The starting design was a 66-residue minibinder with three helices, modelled against a cyclic phosphodiesterase-like protein from the bacterial division WOR-3.

Target sequence: MYYKKEVYSLWLMPTGRTRDDLQRLIVDLSKKHSTPRFEPHVTLIGEIQSPVSELKSKTEKLATLIEPLEIKLREVAYLNQFFRCMFIKAEKTKALMNARSIACTELAQDNDKNYMPHLSLMYGDLALSTKLGVIQEIGKELAVDFGITDFHLYYTGGQPIEWHPVLRVRLGC

Starting binder sequence: MSESERRRLLEQLAARVAAYYEERGGTVDLPTREVVAEVAPGFPDLDPELTAFLLNEIYERQRPDI

Structure prediction before any mutation:
Amino acid sequence: MYYKKEVYSLWLMPTGRTRDDLQRLIVDLSKKHSTPRFEPHVTLIGEIQSPVSELKSKTEKLATLIEPLEIKLREVAYLNQFFRCMFIKAEKTKALMNARSIACTELAQDNDKNYMPHLSLMYGDLALSTKLGVIQEIGKELAVDFGITDFHLYYTGGQPIEWHPVLRVRLGC
Amino acid sequence: MSESERRRLLEQLAARVAAYYEERGGTVDLPTREVVAEVAPGFPDLDPELTAFLLNEIYERQRPDI
């Protein structure tokens, strides 16, 4: 049996009203389409296989190297991929892409040239017509800006319902 | 069935699913699970349980950015 413990993702997460609005949208879509629920996030590095104590230490060090930054969401998009079913693309700002590059180096993770920062709205294996219907309801663009002052490390080795935070650390300290 | 044979079938099934969509351009309305059902008869080693397992493996290969 594949052992899924010790798999984590490093997330950038909205807070306050922005988080609540995005969470409401995610939950509403999940209820309507019977799809998994999850917390709103932009993945900086996903699916890191590491003992948690070592990853926490590296993440705390990494946070001292990264200043607070802005996330800018604009384009609503979809792919025929379970974990990229419906999402909002994040602009590849210099600050975000620099943070990604530093994080990959410090956590010894490959920096995939195809990295596409985004905030998912839905996971699932849905028909194209269903996804087009969602876009008709929510729009092709959702302009959402939010500040990032913390890294969030989550356990993501299992299904979305099993995901939970294991570290929150402030940037720039 | 060996783990290497299962991985070979996974790669073949995933490639066939991708081809199914590509051959039909943007007109395919079917989700991946239904495409798998359409192409599974062409795979003599698949039974329903193995097919469901491989479908989940196709989904799981899409986890790196979560």

The binder sat mainly on target loops. Its D29, P31, T32 and R33, running from a loop into helix 2, held the target stretch from D125 to S129, while its Y21 in helix 1 met target N80. From helix 3 to the C-terminus, binder Y59, Q62, R63, D65 and I66 reached target Q81 to R84 and nearby strands and loops. All structures and binding effects described here were computed, and none was measured in a laboratory. Each design was compared with the template, the best design up to that point.

Changing R to D at position 63, in helix 3, was predicted to weaken binding greatly. R63 had packed against target E47 and F83, formed a salt bridge with E47 and hydrogen-bonded to the backbone of T156 and G158. The mutant could not be placed reliably. Aspartate is probably too short for those bonds, and it would bring a negative charge toward E47.

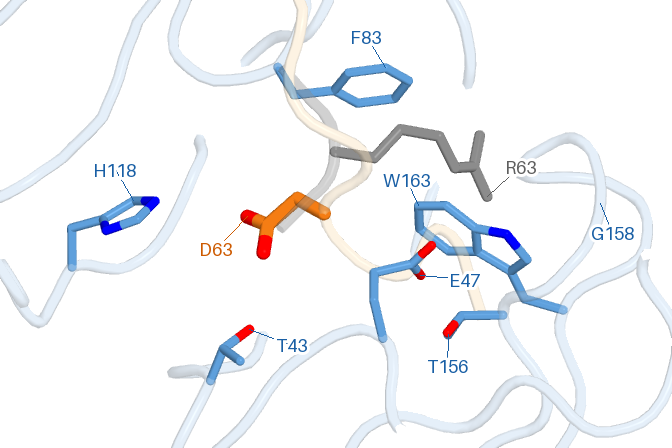
R to D at position 63 near target E47, F83, T156 and G158, with the old side chain gray, the new one orange and target residues blue. The close-ups each come from a single predicted structure, whose polar contacts are dashed; the text counts only contacts that most of the models share.

With Q to A at position 62, predicted affinity fell sharply. This helix 3 glutamine had rested on target Q81 and hydrogen-bonded to the backbone of F82. No dependable model of the complex emerged, plausibly because a methyl group has neither the reach nor the polar end to engage that loop.

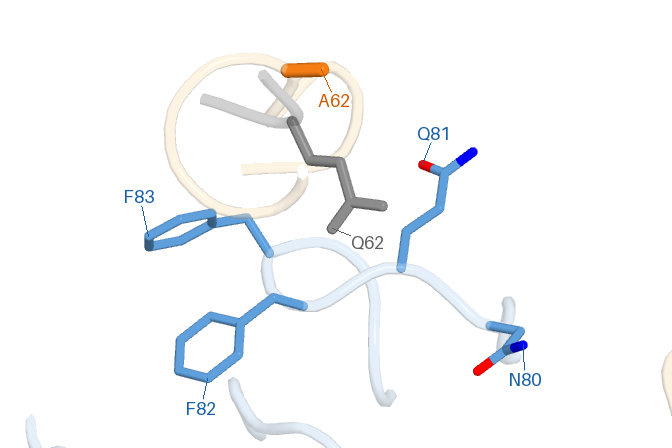
Q to A at position 62 near target Q81 and F82.

A design combining P to Y at position 31 with D to Q at position 65 scored far below the template. P31 had lain against target D125, L126 and A127, and D65 had made a salt bridge with target R84 and a backbone hydrogen bond to T43. The binder's placement became uncertain. Added bulk at 31 or the longer, neutral side chain at 65 could have been responsible, and their effects could not be separated.

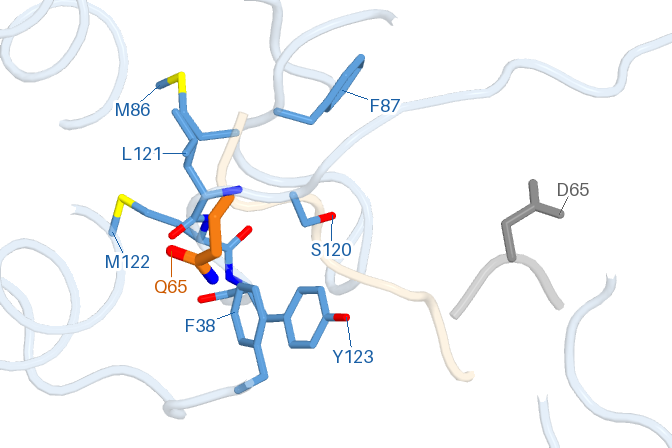
D to Q at position 65, with target F38, M86, F87 and S120 to Y123.

On its own, P to L at position 31 was predicted to diminish binding severely. The compact proline ring had fitted against target D125 to A127, whereas the leucine design found no convincing pose. This suggested that a longer hydrophobic side chain is poorly accommodated there.

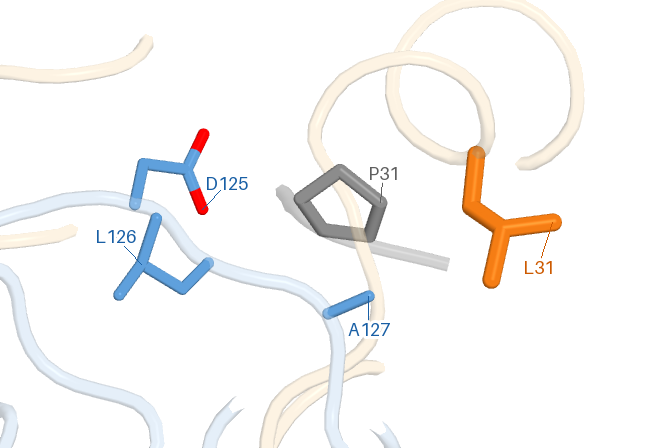
P to L at position 31 beside target D125, L126 and A127.

The mutation E to D at position 60, in helix 3, lowered predicted affinity steeply. E60 had only grazed target Q159, yet the mutant had no trustworthy placement. The contacts did not explain this, although aspartate is generally less favorable in helices than glutamate.

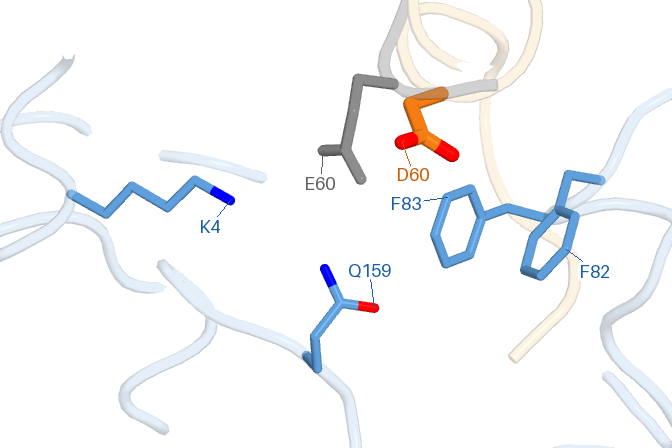
E to D at position 60, with target K4, F82, F83 and Q159.

Replacing R with M at position 33, in helix 2, was predicted to weaken binding substantially. R33 had held target D125 through a salt bridge and hydrogen bonds involving both backbones. Methionine retains much of the length but none of the charge, which may be why the binding mode was left unresolved.

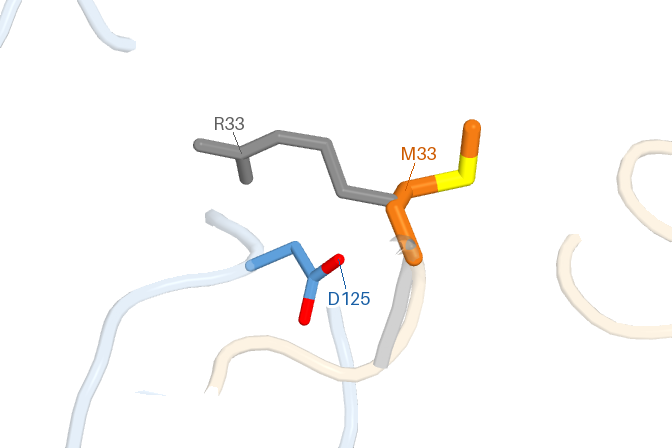
R to M at position 33 beside target D125.

The design with P to T at position 31 scored above the template and replaced it. Threonine packed on target D125, L126 and A127 just as proline had, while binder Y21 lost its hydrogen bond to target N80. These contacts offered no clear reason for the gain. A small, branched residue may suit a spot that leucine did not.

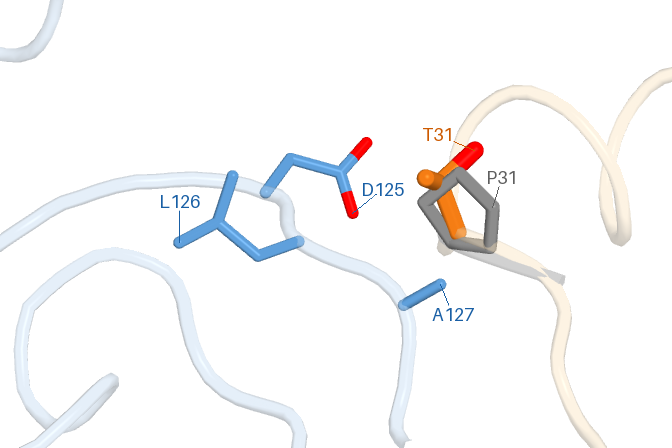
P to T at position 31 against target D125, L126 and A127.

Predicted affinity fell a long way with Y to K at position 59, in helix 3. The tyrosine had packed on target F82 and D125 and hydrogen-bonded to D125, linking two target loops. Lysine kept only the F82 contact, despite a charge complementary to D125. Binder Y21 also left target N80, and binder D29 lost its hydrogen bonds to the backbone of L128 and S129. The rigid ring and its hydroxyl therefore seemed to help seat the whole binder.

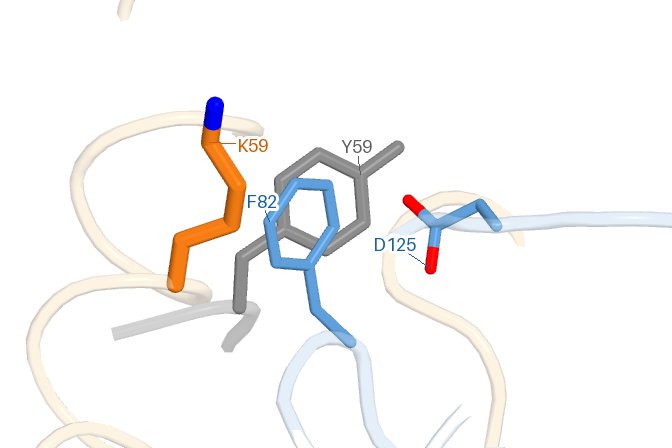
Y to K at position 59 near target F82 and D125.

Together, Q to E at position 62 and D to S at position 65 were predicted to boost binding, and both entered the template. In the preceding model, Q62 had only packed on target Q81; E62 added packing on F83 and a salt bridge with R84. S65 gave up the aspartate's salt bridge with R84 but still packed on it, and its backbone hydrogen-bonded to target T43. The acidic partner of R84 had thus moved one helical turn, although neither mutation could be credited alone.

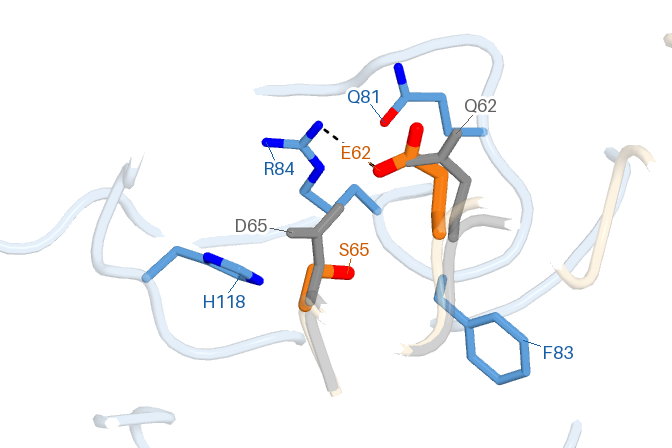
Q to E at position 62 and D to S at position 65, with target Q81, F83, R84 and H118.

Exchanging L for F at position 55, in helix 3, was predicted to diminish binding heavily. L55 had made no consistent target contact, and phenylalanine merely brushed D125. Binder Y59 stopped packing on D125, and binder E62 lost its salt bridge with R84 while gaining a hydrogen bond to the backbone of F82. The larger ring may have displaced useful neighbors.

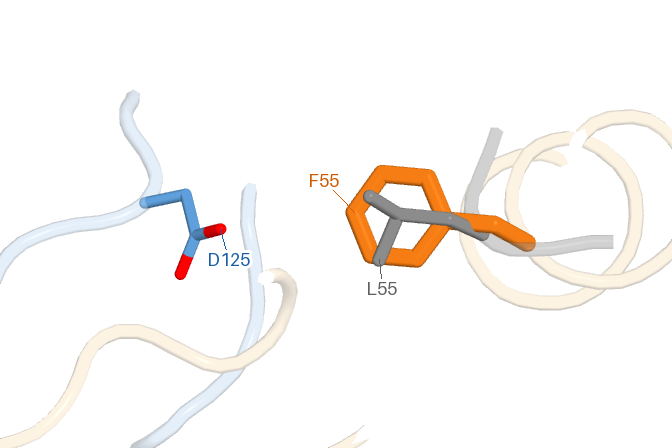
L to F at position 55 near target D125.

Two loop mutations, D to S at position 29 and T to S at position 31, gave a design that scored far below the template. D29 had hydrogen-bonded to target S129 and to the backbone of L128 and S129, an arrangement well suited to a carboxylate at the start of a target helix. T31 had packed on target D125 to A127. No credible pose remained, perhaps because serine offers less reach at 29, less packing surface at 31, or both.

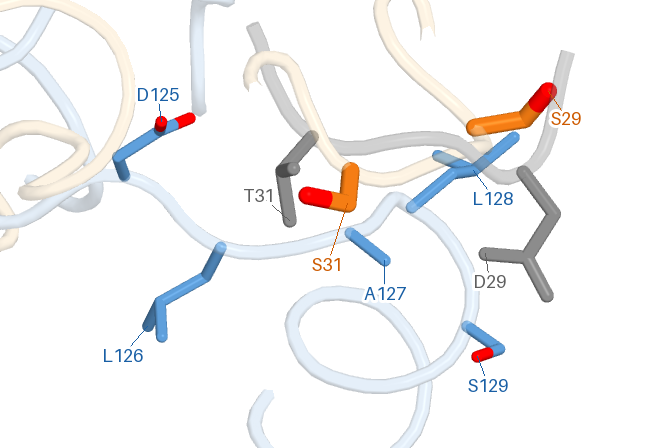
D to S at position 29 and T to S at position 31 along target D125 to S129.

Predicted affinity was essentially unchanged by P to A at position 64, and the template was retained. Proline, late in helix 3, had skimmed target T43, G46 and E47, and alanine still skimmed the last two. The ring apparently contributed little.

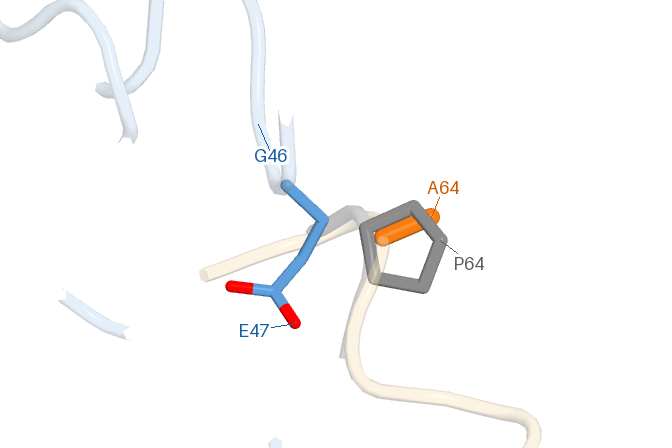
P to A at position 64 near target G46 and E47.

A charge reversal, R to E at position 33, was predicted to weaken binding drastically. In this template R33 bonded to target D125 only through its backbone, which glutamate could in principle also do, yet the mutant could not be positioned with confidence. Repulsion from D125 was a plausible cause. Taken with the methionine result, this suggested that positive charge mattered even without a persistent salt bridge.

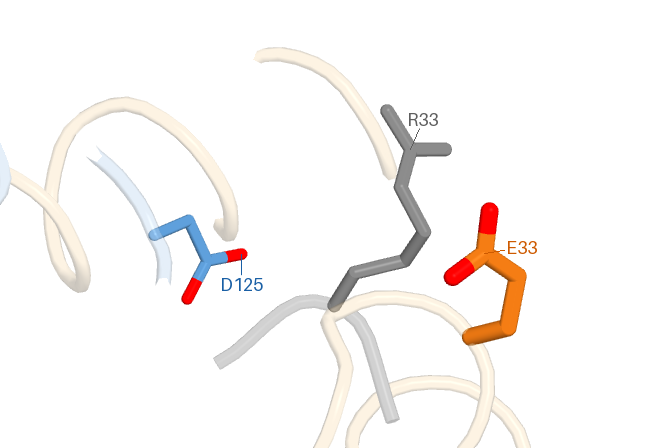
R to E at position 33 beside target D125.

Predicted affinity rose with T to I at position 32, in helix 2, and this design became the template. T32 had hydrogen-bonded to target D125 through both backbone and side chain. Isoleucine preserved the backbone bond and packed against D125 instead of offering a hydroxyl. Nonpolar surface appeared more useful here, even beside an acidic residue.

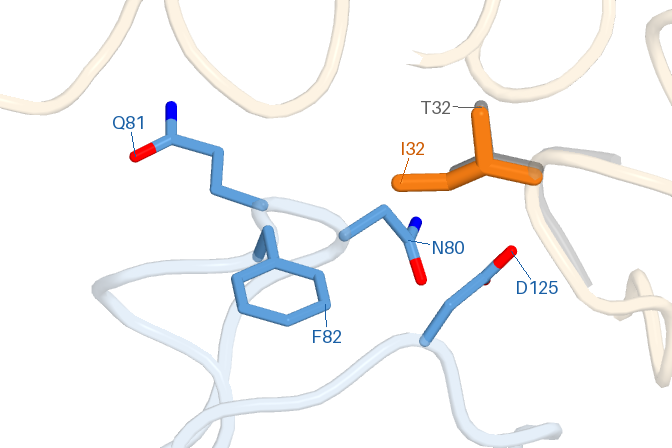
T to I at position 32, with target N80, Q81, F82 and D125.

The design carrying E to V at position 62 scored far below the template. E62 had packed on target Q81 and paired with R84, whereas valine made no lasting target contact and the binder adopted a different pose. As with alanine, a short nonpolar side chain seemed unable to anchor helix 3.

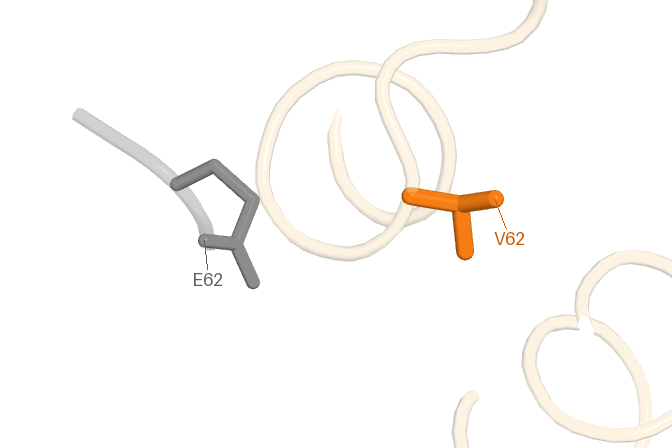
E to V at position 62, with the earlier binder superposed on the new pose and no target residue near enough to be drawn.

Substituting Y with T at position 21, in helix 1, was predicted to diminish binding greatly. The tyrosine had packed on target N80, and without it the model settled on no reliable arrangement. Threonine was probably too short to keep that contact, and it may also have supported the binder's own fold less well.

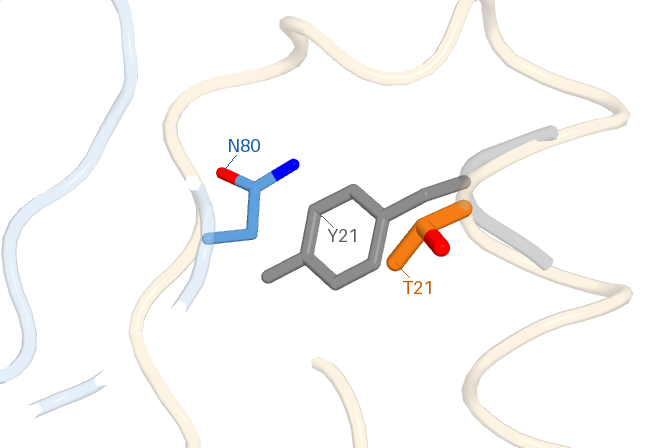
Y to T at position 21 near target N80.

The best design overall carried P to T at position 31, T to I at position 32, Q to E at position 62 and D to S at position 65. It scored far above the starting design, and its interface was modelled with confidence.

Final binder sequence: MSESERRRLLEQLAARVAAYYEERGGTVDLTIREVVAEVAPGFPDLDPELTAFLLNEIYERERPSI

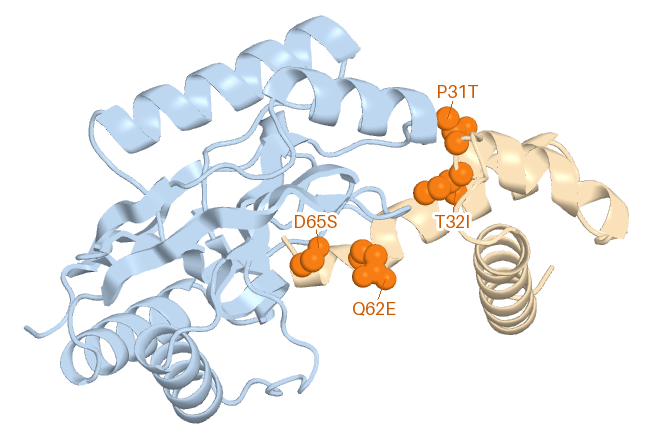
The final complex, with the target pale blue, the binder pale orange and the side chains that differ from the start as orange spheres.

Along target D125 to S129, the predictions favored aspartate at binder position 29, compact threonine at 31, nonpolar isoleucine at 32 and positively charged arginine at 33, although D29 was never changed alone. Across the target loop from N80 to R84, they favored tyrosines at binder positions 21 and 59 and a long polar residue at 62, with the best score coming from E62, facing R84, paired with S65. Binder R63 carried the contact with target E47 and the backbone of T156 and G158. The C-terminal I66 packed on target F83, T156 and W163, but was not varied.

The predictions disfavored acidic residues at 33 and 63, loss of charge at 33, short nonpolar residues at 62, and larger side chains such as leucine at 31 or phenylalanine at 55. They also disfavored replacing either interface tyrosine with the nonaromatic residues tried. Slight contact did not guarantee tolerance: position 64 accepted alanine, but shortening E60 to aspartate was predicted to be very costly.